# Side-chain edits in a minibinder for Coenzyme PQQ synthesis protein D

The target was Coenzyme PQQ synthesis protein D from the Terrabacteria group.

Target sequence: MKIKIKEGFLLRKVAGDHVVVPVGEAGKVFHGMIRLNDTGAFLWEQCRKETTKEQVLQAMAEKYEVDESVAADDLDRFLQQLRNAEILEETNE

Starting binder sequence: MSLIEKIIEVLKKFLKKKKLKALEETVIKYNDDGEEVESDEPDGAYIIFLVEDEDGKKFYVLFLIEFEDEGGEQKVKKITMITLMFDFKN

Structure prediction before any mutation:
């Protein structure tokens, strides 16, 4: 399973928060802003280019001192939020 | 004073009329390809204000600026106010 965030979203640090705004075609289907905490911003950058859940988990393990099952739950929650916003591309190999 | 700097001043006055104090602003300029740019004449821009209401509550107000070209001069076509924020919980 390959995953990627759709094109057309800009992540920028704004007044100490991480904020995502849609541009171009993305702005036609997504009306709002996304606020991310530091972990969410890290996961966003990992998913900005095509990747796998396993690769993202490896990146989380290298960055954080957290139990593997907790990292997996956090990642699943993040991916579900992207799915709910309809901005996650998922491709079977 | 650039067009975007003029827009910022107008928007600060608008926010003040709404009893919102603008604490900080951030400008994100982008081109038609969806890339952030540093141009003085971008294809579009977001101006994001951190504001404080009369009760001291802070939140973001975003203005989407759409431009048009009139006689070789860039002008504001439309300004859309956006306050909807989706907080991702991680």
């Amino acid at each position: 399973m390959k995953i990627k965030i759709k094109e057309g979203f800009l992540l920028r640090k704004v007044a100490g928060d991480h904020v995502v705004v849609p541009v171009g075609e993305a702005g036609k289907v997504f009306h709002g802003m996304i606020r991310l905490n530091d972990t969410g911003a890290f996961l966003w950058e990992q998913c900005r280019k095509e990747t796998t859940k396993e690769q993202v988990l490896q990146a989380m393990a290298e960055k954080y001192e957290v139990d593997e099952s907790v990292a997996a739950d956090d990642l699943d929650r993040f991916l579900q939020q992207l799915r709910n916003a309809e901005i996650l591309e998922e491709t079977n190999e | 004073m650039s067009l975007i700097e003029k827009i910022i001043e107008v928007l600060k006055k608008f926010l003040k009329k709404k009893k919102l104090k603008a604490l900080e602003e951030t400008v994100i300029k982008y081109n038609d390809d969806g890339e952030e740019v540093e141009s003085d004449e971008p294809d579009g821009a977001y101006i994001i204000f951190l504001v404080e209401d009369e009760d001291g509550k802070k939140f973001y107000v975003l203005f989407l600026i759409e431009f048009e070209d009139e006689g070789g001069e860039q002008k504001v076509k439309k300004i859309t106010m956006i306050t909807l924020m989706f907080d991702f919980k991680n």

All structures and binding outcomes described here were computational predictions, not measurements.

## The central sheet and C-terminal strand

The first variant changed binder Tyr60 to Ser, Phe86 to Ile and Phe88 to Arg. Predicted binding was greatly reduced relative to the starting design, which remained the reference, the best design so far. Tyr60 had hydrogen-bonded to target Asp17 and the Val14 backbone, whereas serine made no lasting contact. Ile86 lost target Phe30, and Arg88 traded packing against target Ile34, Gln81 and Leu82 for bonds to Asn37 and a salt bridge with Asp74. These polar gains apparently could not replace three aromatic rings.

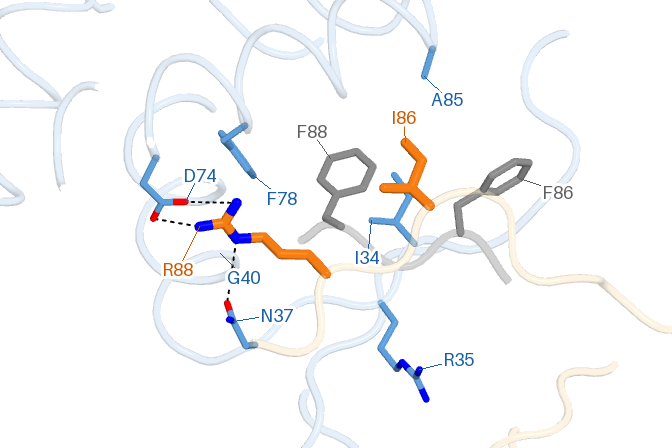
Binder Phe88 to Arg and Phe86 to Ile, with old side chains in gray, new ones in orange, and target residues including Ile34, Asp74 and Phe78 in blue. Dashes in these pictures mark polar contacts in a single prediction; the description keeps to bonds found in a majority of the models.

Changing Tyr30 to Leu and Tyr60 to Asn put the next variant far behind in the prediction. Leu30 only grazed target Val23, where tyrosine had rested, and Asn60 kept neither hydrogen bond of Tyr60. Both replacements were probably too short to reach their partners well.

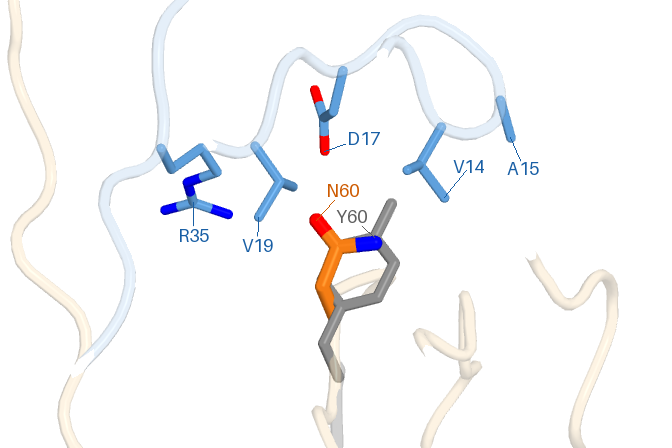
Binder Tyr60 to Asn beside target Val14, Ala15 and Asp17.

With Phe86 to Gln and Phe88 to Asn, predicted binding was reduced. The two phenylalanines had covered target Phe30, Ile34, Leu36, Phe78 and Leu82 while their backbones paired with target Met33 and Arg35. Neither amide residue held a stable contact, suggesting that side-chain packing helped keep the backbone pairing in place.

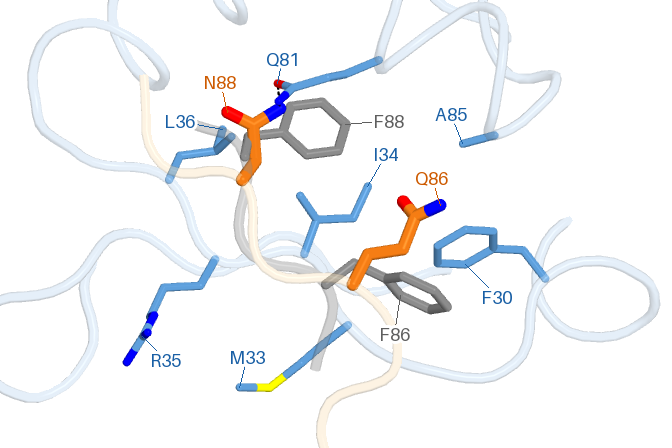
Binder Phe88 to Asn and Phe86 to Gln near target Phe30, Ile34, Arg35 and Leu36.

The fourth variant combined Tyr46 to Trp with Leu84 to Arg. It came out ahead in the prediction and became the reference. Like tyrosine, Trp46 lay against target Val21 and Pro22 and hydrogen-bonded to the Pro22 backbone, while Arg84 preserved the backbone bond to target Met33. The broader indole may have covered its patch better, but the contacts showed no clear cause, and neither edit was tested alone.

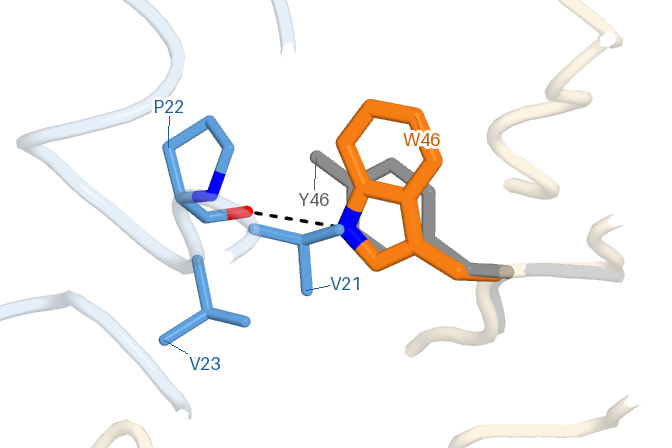
Binder Tyr46 to Trp beside target Val21, Pro22 and Val23.

On this background, Tyr30 to Trp and Phe86 to His left predicted binding essentially unchanged and were not kept. Trp30 retained target Val23 and added Gly24. His86 reproduced the packing against target Phe30 and Ile34 and both backbone pairings, so another flat ring seemed acceptable there.

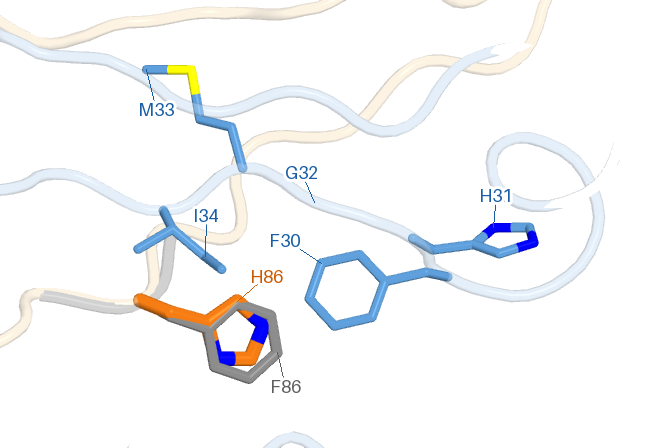
Binder Phe86 to His near target Phe30, Met33 and Ile34.

Next came Leu62 to Ala, Met85 to Ile and Phe88 to Ile. Predicted binding improved, and all three entered the reference. Ala62 still touched target Met33, Ile85 kept Met33 and Arg35, and Ile88 retained its hydrophobic site apart from target Leu82. Binder Trp46 and Ile48 now also reached Met33, perhaps because the smaller alanine let the sheet settle around it.

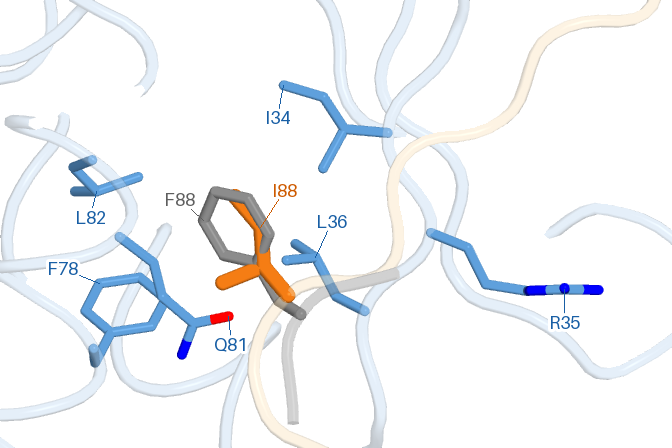
Binder Phe88 to Ile among target Ile34, Leu36, Phe78 and Leu82.

## The face against the target hairpin

A variant carrying Ile28 to Trp and Arg84 to Phe fell far behind the new reference in the prediction. Trp28 added target Leu10 and Leu11 to the existing Arg12 and Val21 contacts, and Phe84 kept the backbone bond to target Met33. The contacts did not explain the loss, although the bulky indole or the removal of a charge could have contributed.

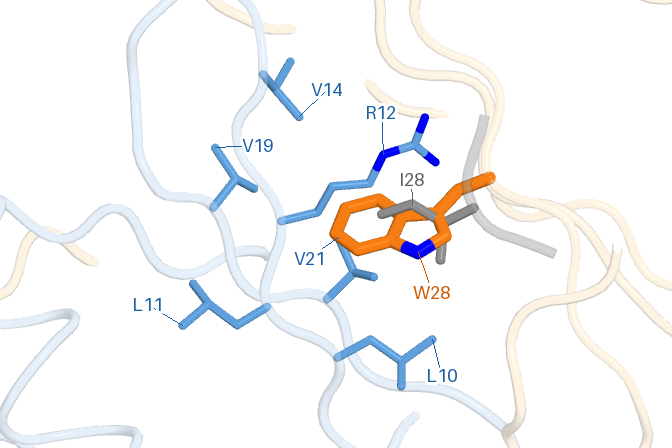
Binder Ile28 to Trp near target Leu10, Leu11, Arg12 and Val21.

Pairing Tyr60 to Leu with Asp87 to Glu reduced predicted binding. Glu87 maintained the salt bridge to target Arg35. Leu60, however, touched only target Val14, giving up Ala15, Asp17 and both hydrogen bonds. Leucine has no polar group to offer, which made it the likelier cause.

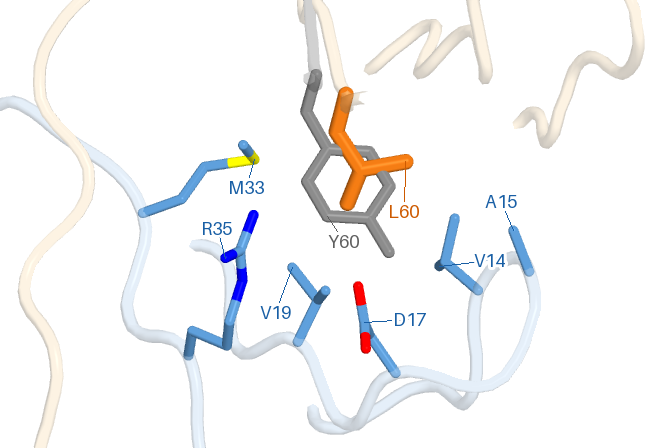
Binder Tyr60 to Leu beside target Val14, Ala15 and Asp17.

The edits Glu24 to Leu, Ile48 to Phe and Ile82 to Val together brought a large reduction in predicted binding. Leu24 and Val82 kept their respective target partners, Ala15 and Gly32. Phe48 reached beyond target Val14 and Met33 to Val19 and Val21, but binder Ile28, Trp46 and Leu50 each lost a contact. The ring may have gained its own packing by displacing its neighbours.

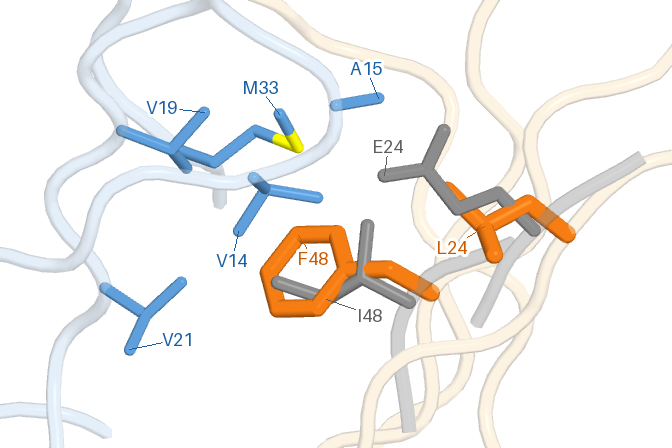
Binder Ile48 to Phe and Glu24 to Leu with target Val14, Ala15, Val19, Val21 and Met33.

When Tyr60 to Leu was combined with Arg84 to Phe, the variant came out behind in the prediction. Leu60 merely brushed the target hairpin around Val14 and Asp17, while Phe84 still paired with the target Met33 backbone. The missing tyrosine hydrogen bonds again offered the simplest explanation.

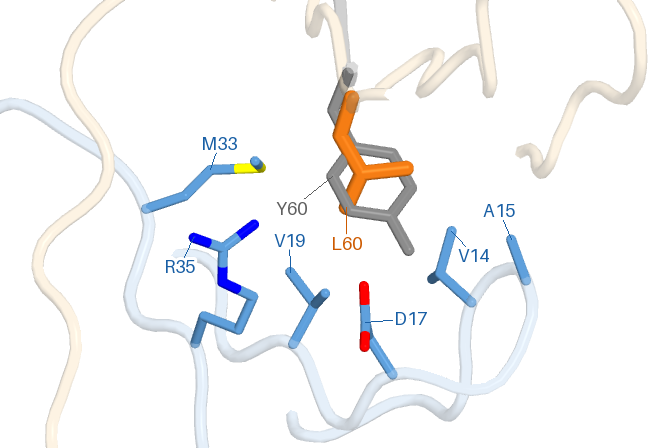
Binder Tyr60 to Leu near target Val14, Asp17 and Val19.

## The paired strands and their flanks

Predicted binding was about the same after Asp87 to Glu and Lys89 to Asn, so the reference stood. Either acid formed the salt bridge with target Arg35. Asn89 kept the backbone bond to target Gln81 and added hydrogen bonds to Asn37 and packing against Gly40 and Phe78. Contacts so near the binder's end may have been too exposed to contribute much.

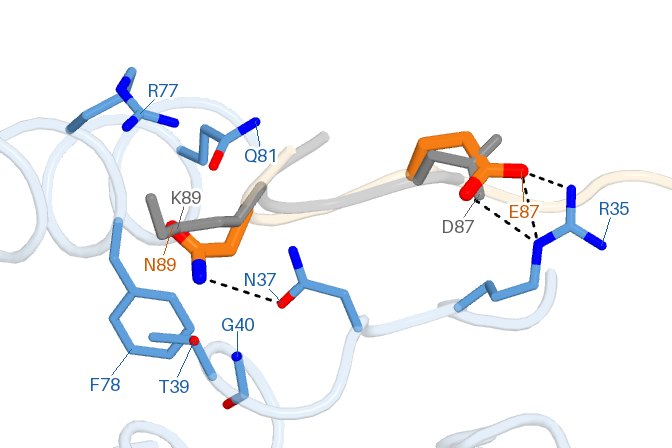
Binder Lys89 to Asn and Asp87 to Glu near target Arg35, Asn37, Phe78 and Gln81.

The following variant joined Tyr60 to Leu with Phe86 to Ser, and its predicted binding was reduced. Leu60 again retained only target Val14. Ser86 preserved the backbone bonds to target Met33 and Arg35 but no longer covered Phe30. Strand pairing could thus survive without that ring, although the separate cost of serine was unresolved.

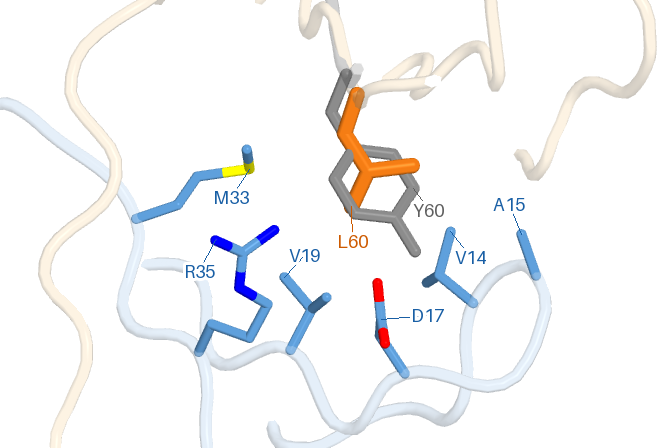
Binder Tyr60 to Leu with target Val14, Ala15, Asp17 and Val19.

Together, Thr26 to Ser, Ile28 to Gln and Ile85 to Phe placed the design far behind in the prediction. Ser26 stayed on target Val14, Gln28 exchanged target Val21 for Leu10 and a hydrogen bond to Arg12, and Phe85 exchanged target Arg35 for Val19. Binder Leu50 and Tyr60 both lost target Ala15. All three edits removed beta-branched residues, which favor strands, so a change in the sheet's shape was plausible.

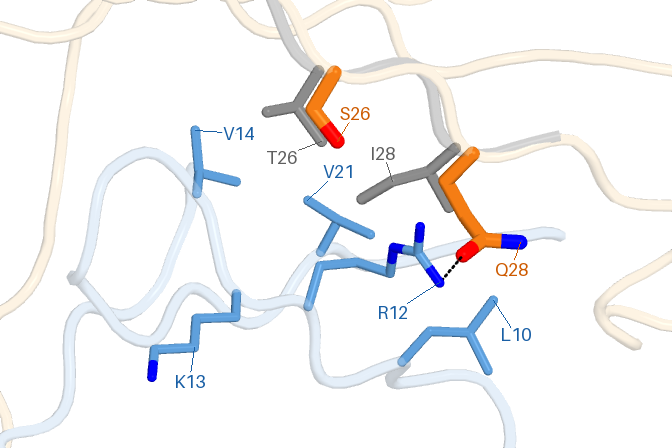
Binder Ile28 to Gln and Thr26 to Ser near target Leu10, Arg12, Val14 and Val21.

Editing Ile82 to Asp and Lys89 to Ile made no appreciable difference to predicted binding, and neither was carried forward. Asp82 replaced packing against target Gly32 with a hydrogen bond to its backbone, while Ile89 lost the bond to target Gln81. Both binder positions appeared tolerant of quite different chemistry.

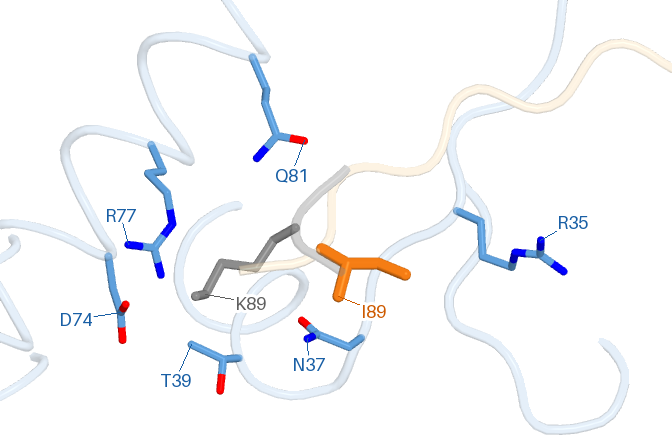
Binder Lys89 to Ile near target Asn37, Arg77 and Gln81.

## The helix-side pocket and hairpin turn

The edits Ile85 to Met and Ile88 to Phe restored two starting residues. Predicted binding improved, and this variant became the reference. Flexible Met85 added target Val19 and Ile34 to its Met33 and Arg35 contacts, and the longer Phe88 regained target Leu82. The design now differed from the fourth variant only by Leu62 to Ala, which pointed to alanine as the source of the earlier three-edit gain.

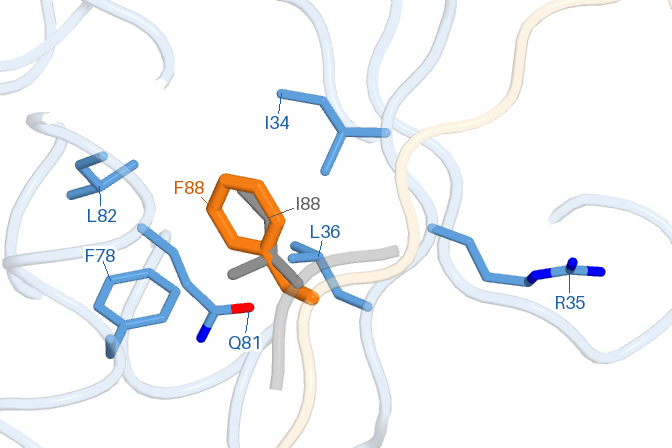
Binder Ile88 to Phe among target Ile34, Leu36, Phe78, Gln81 and Leu82.

With Tyr60 to Trp and Arg84 to Phe, predicted binding was sharply reduced. Trp60 kept the packing and the hydrogen bond to target Asp17 but lost the bond to the Val14 backbone. Binder Ile48 and Leu50 also lost target Val14 and Ala15, respectively, as though the larger ring had pushed the hairpin away. Phe84 kept its backbone bond but, never having been tested alone, could have shared the cost.

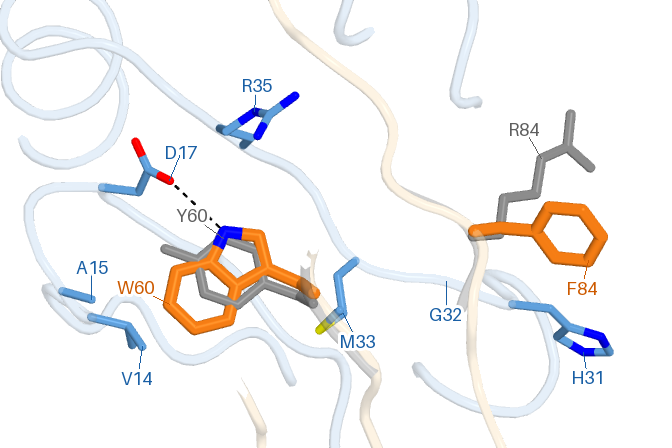
Binder Tyr60 to Trp and Arg84 to Phe with target Val14, Asp17, Gly32 and Met33.

## The interface as a whole

The best design overall carried Tyr46 to Trp, Leu62 to Ala and Leu84 to Arg. It came out far ahead of the start in the prediction, with a confidently modelled interface.

Final binder sequence: MSLIEKIIEVLKKFLKKKKLKALEETVIKYNDDGEEVESDEPDGAWIIFLVEDEDGKKFYVAFLIEFEDEGGEQKVKKITMITRMFDFKN

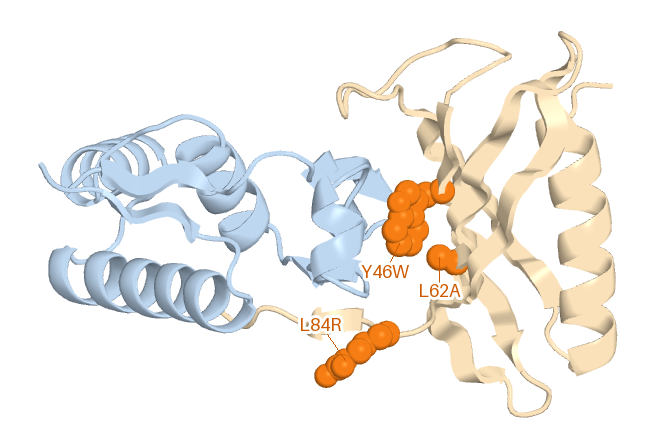
The final complex, with the target in pale blue, the binder in pale orange and side chains that differ from the start as orange spheres.

The predictions favored a binder whose backbone at positions 84, 86 and 88 paired with target Met33 and Arg35. Along that segment, the preferred design offered flexible Met85, a flat ring at 86 against target Phe30, an acid at 87 for target Arg35, and Phe88 in the hydrophobic pocket between the target's strand and helix. On the binder's sheet, the predictions favored Tyr60, whose hydroxyl reached both target Asp17 and the Val14 backbone, and a small residue at 62 beside target Met33. Trp46, over target Val21 and Pro22, was favored in combination with Arg84.

Binder positions 82 and 89 seemed permissive. The changes to avoid, as far as combined edits could show, were replacing Tyr60, making position 88 polar, placing phenylalanine at 84, and exchanging the compact isoleucines at 28 and 48 for large rings. Additional contacts at one side chain were a poor guide to predicted binding, particularly when its neighbours lost theirs.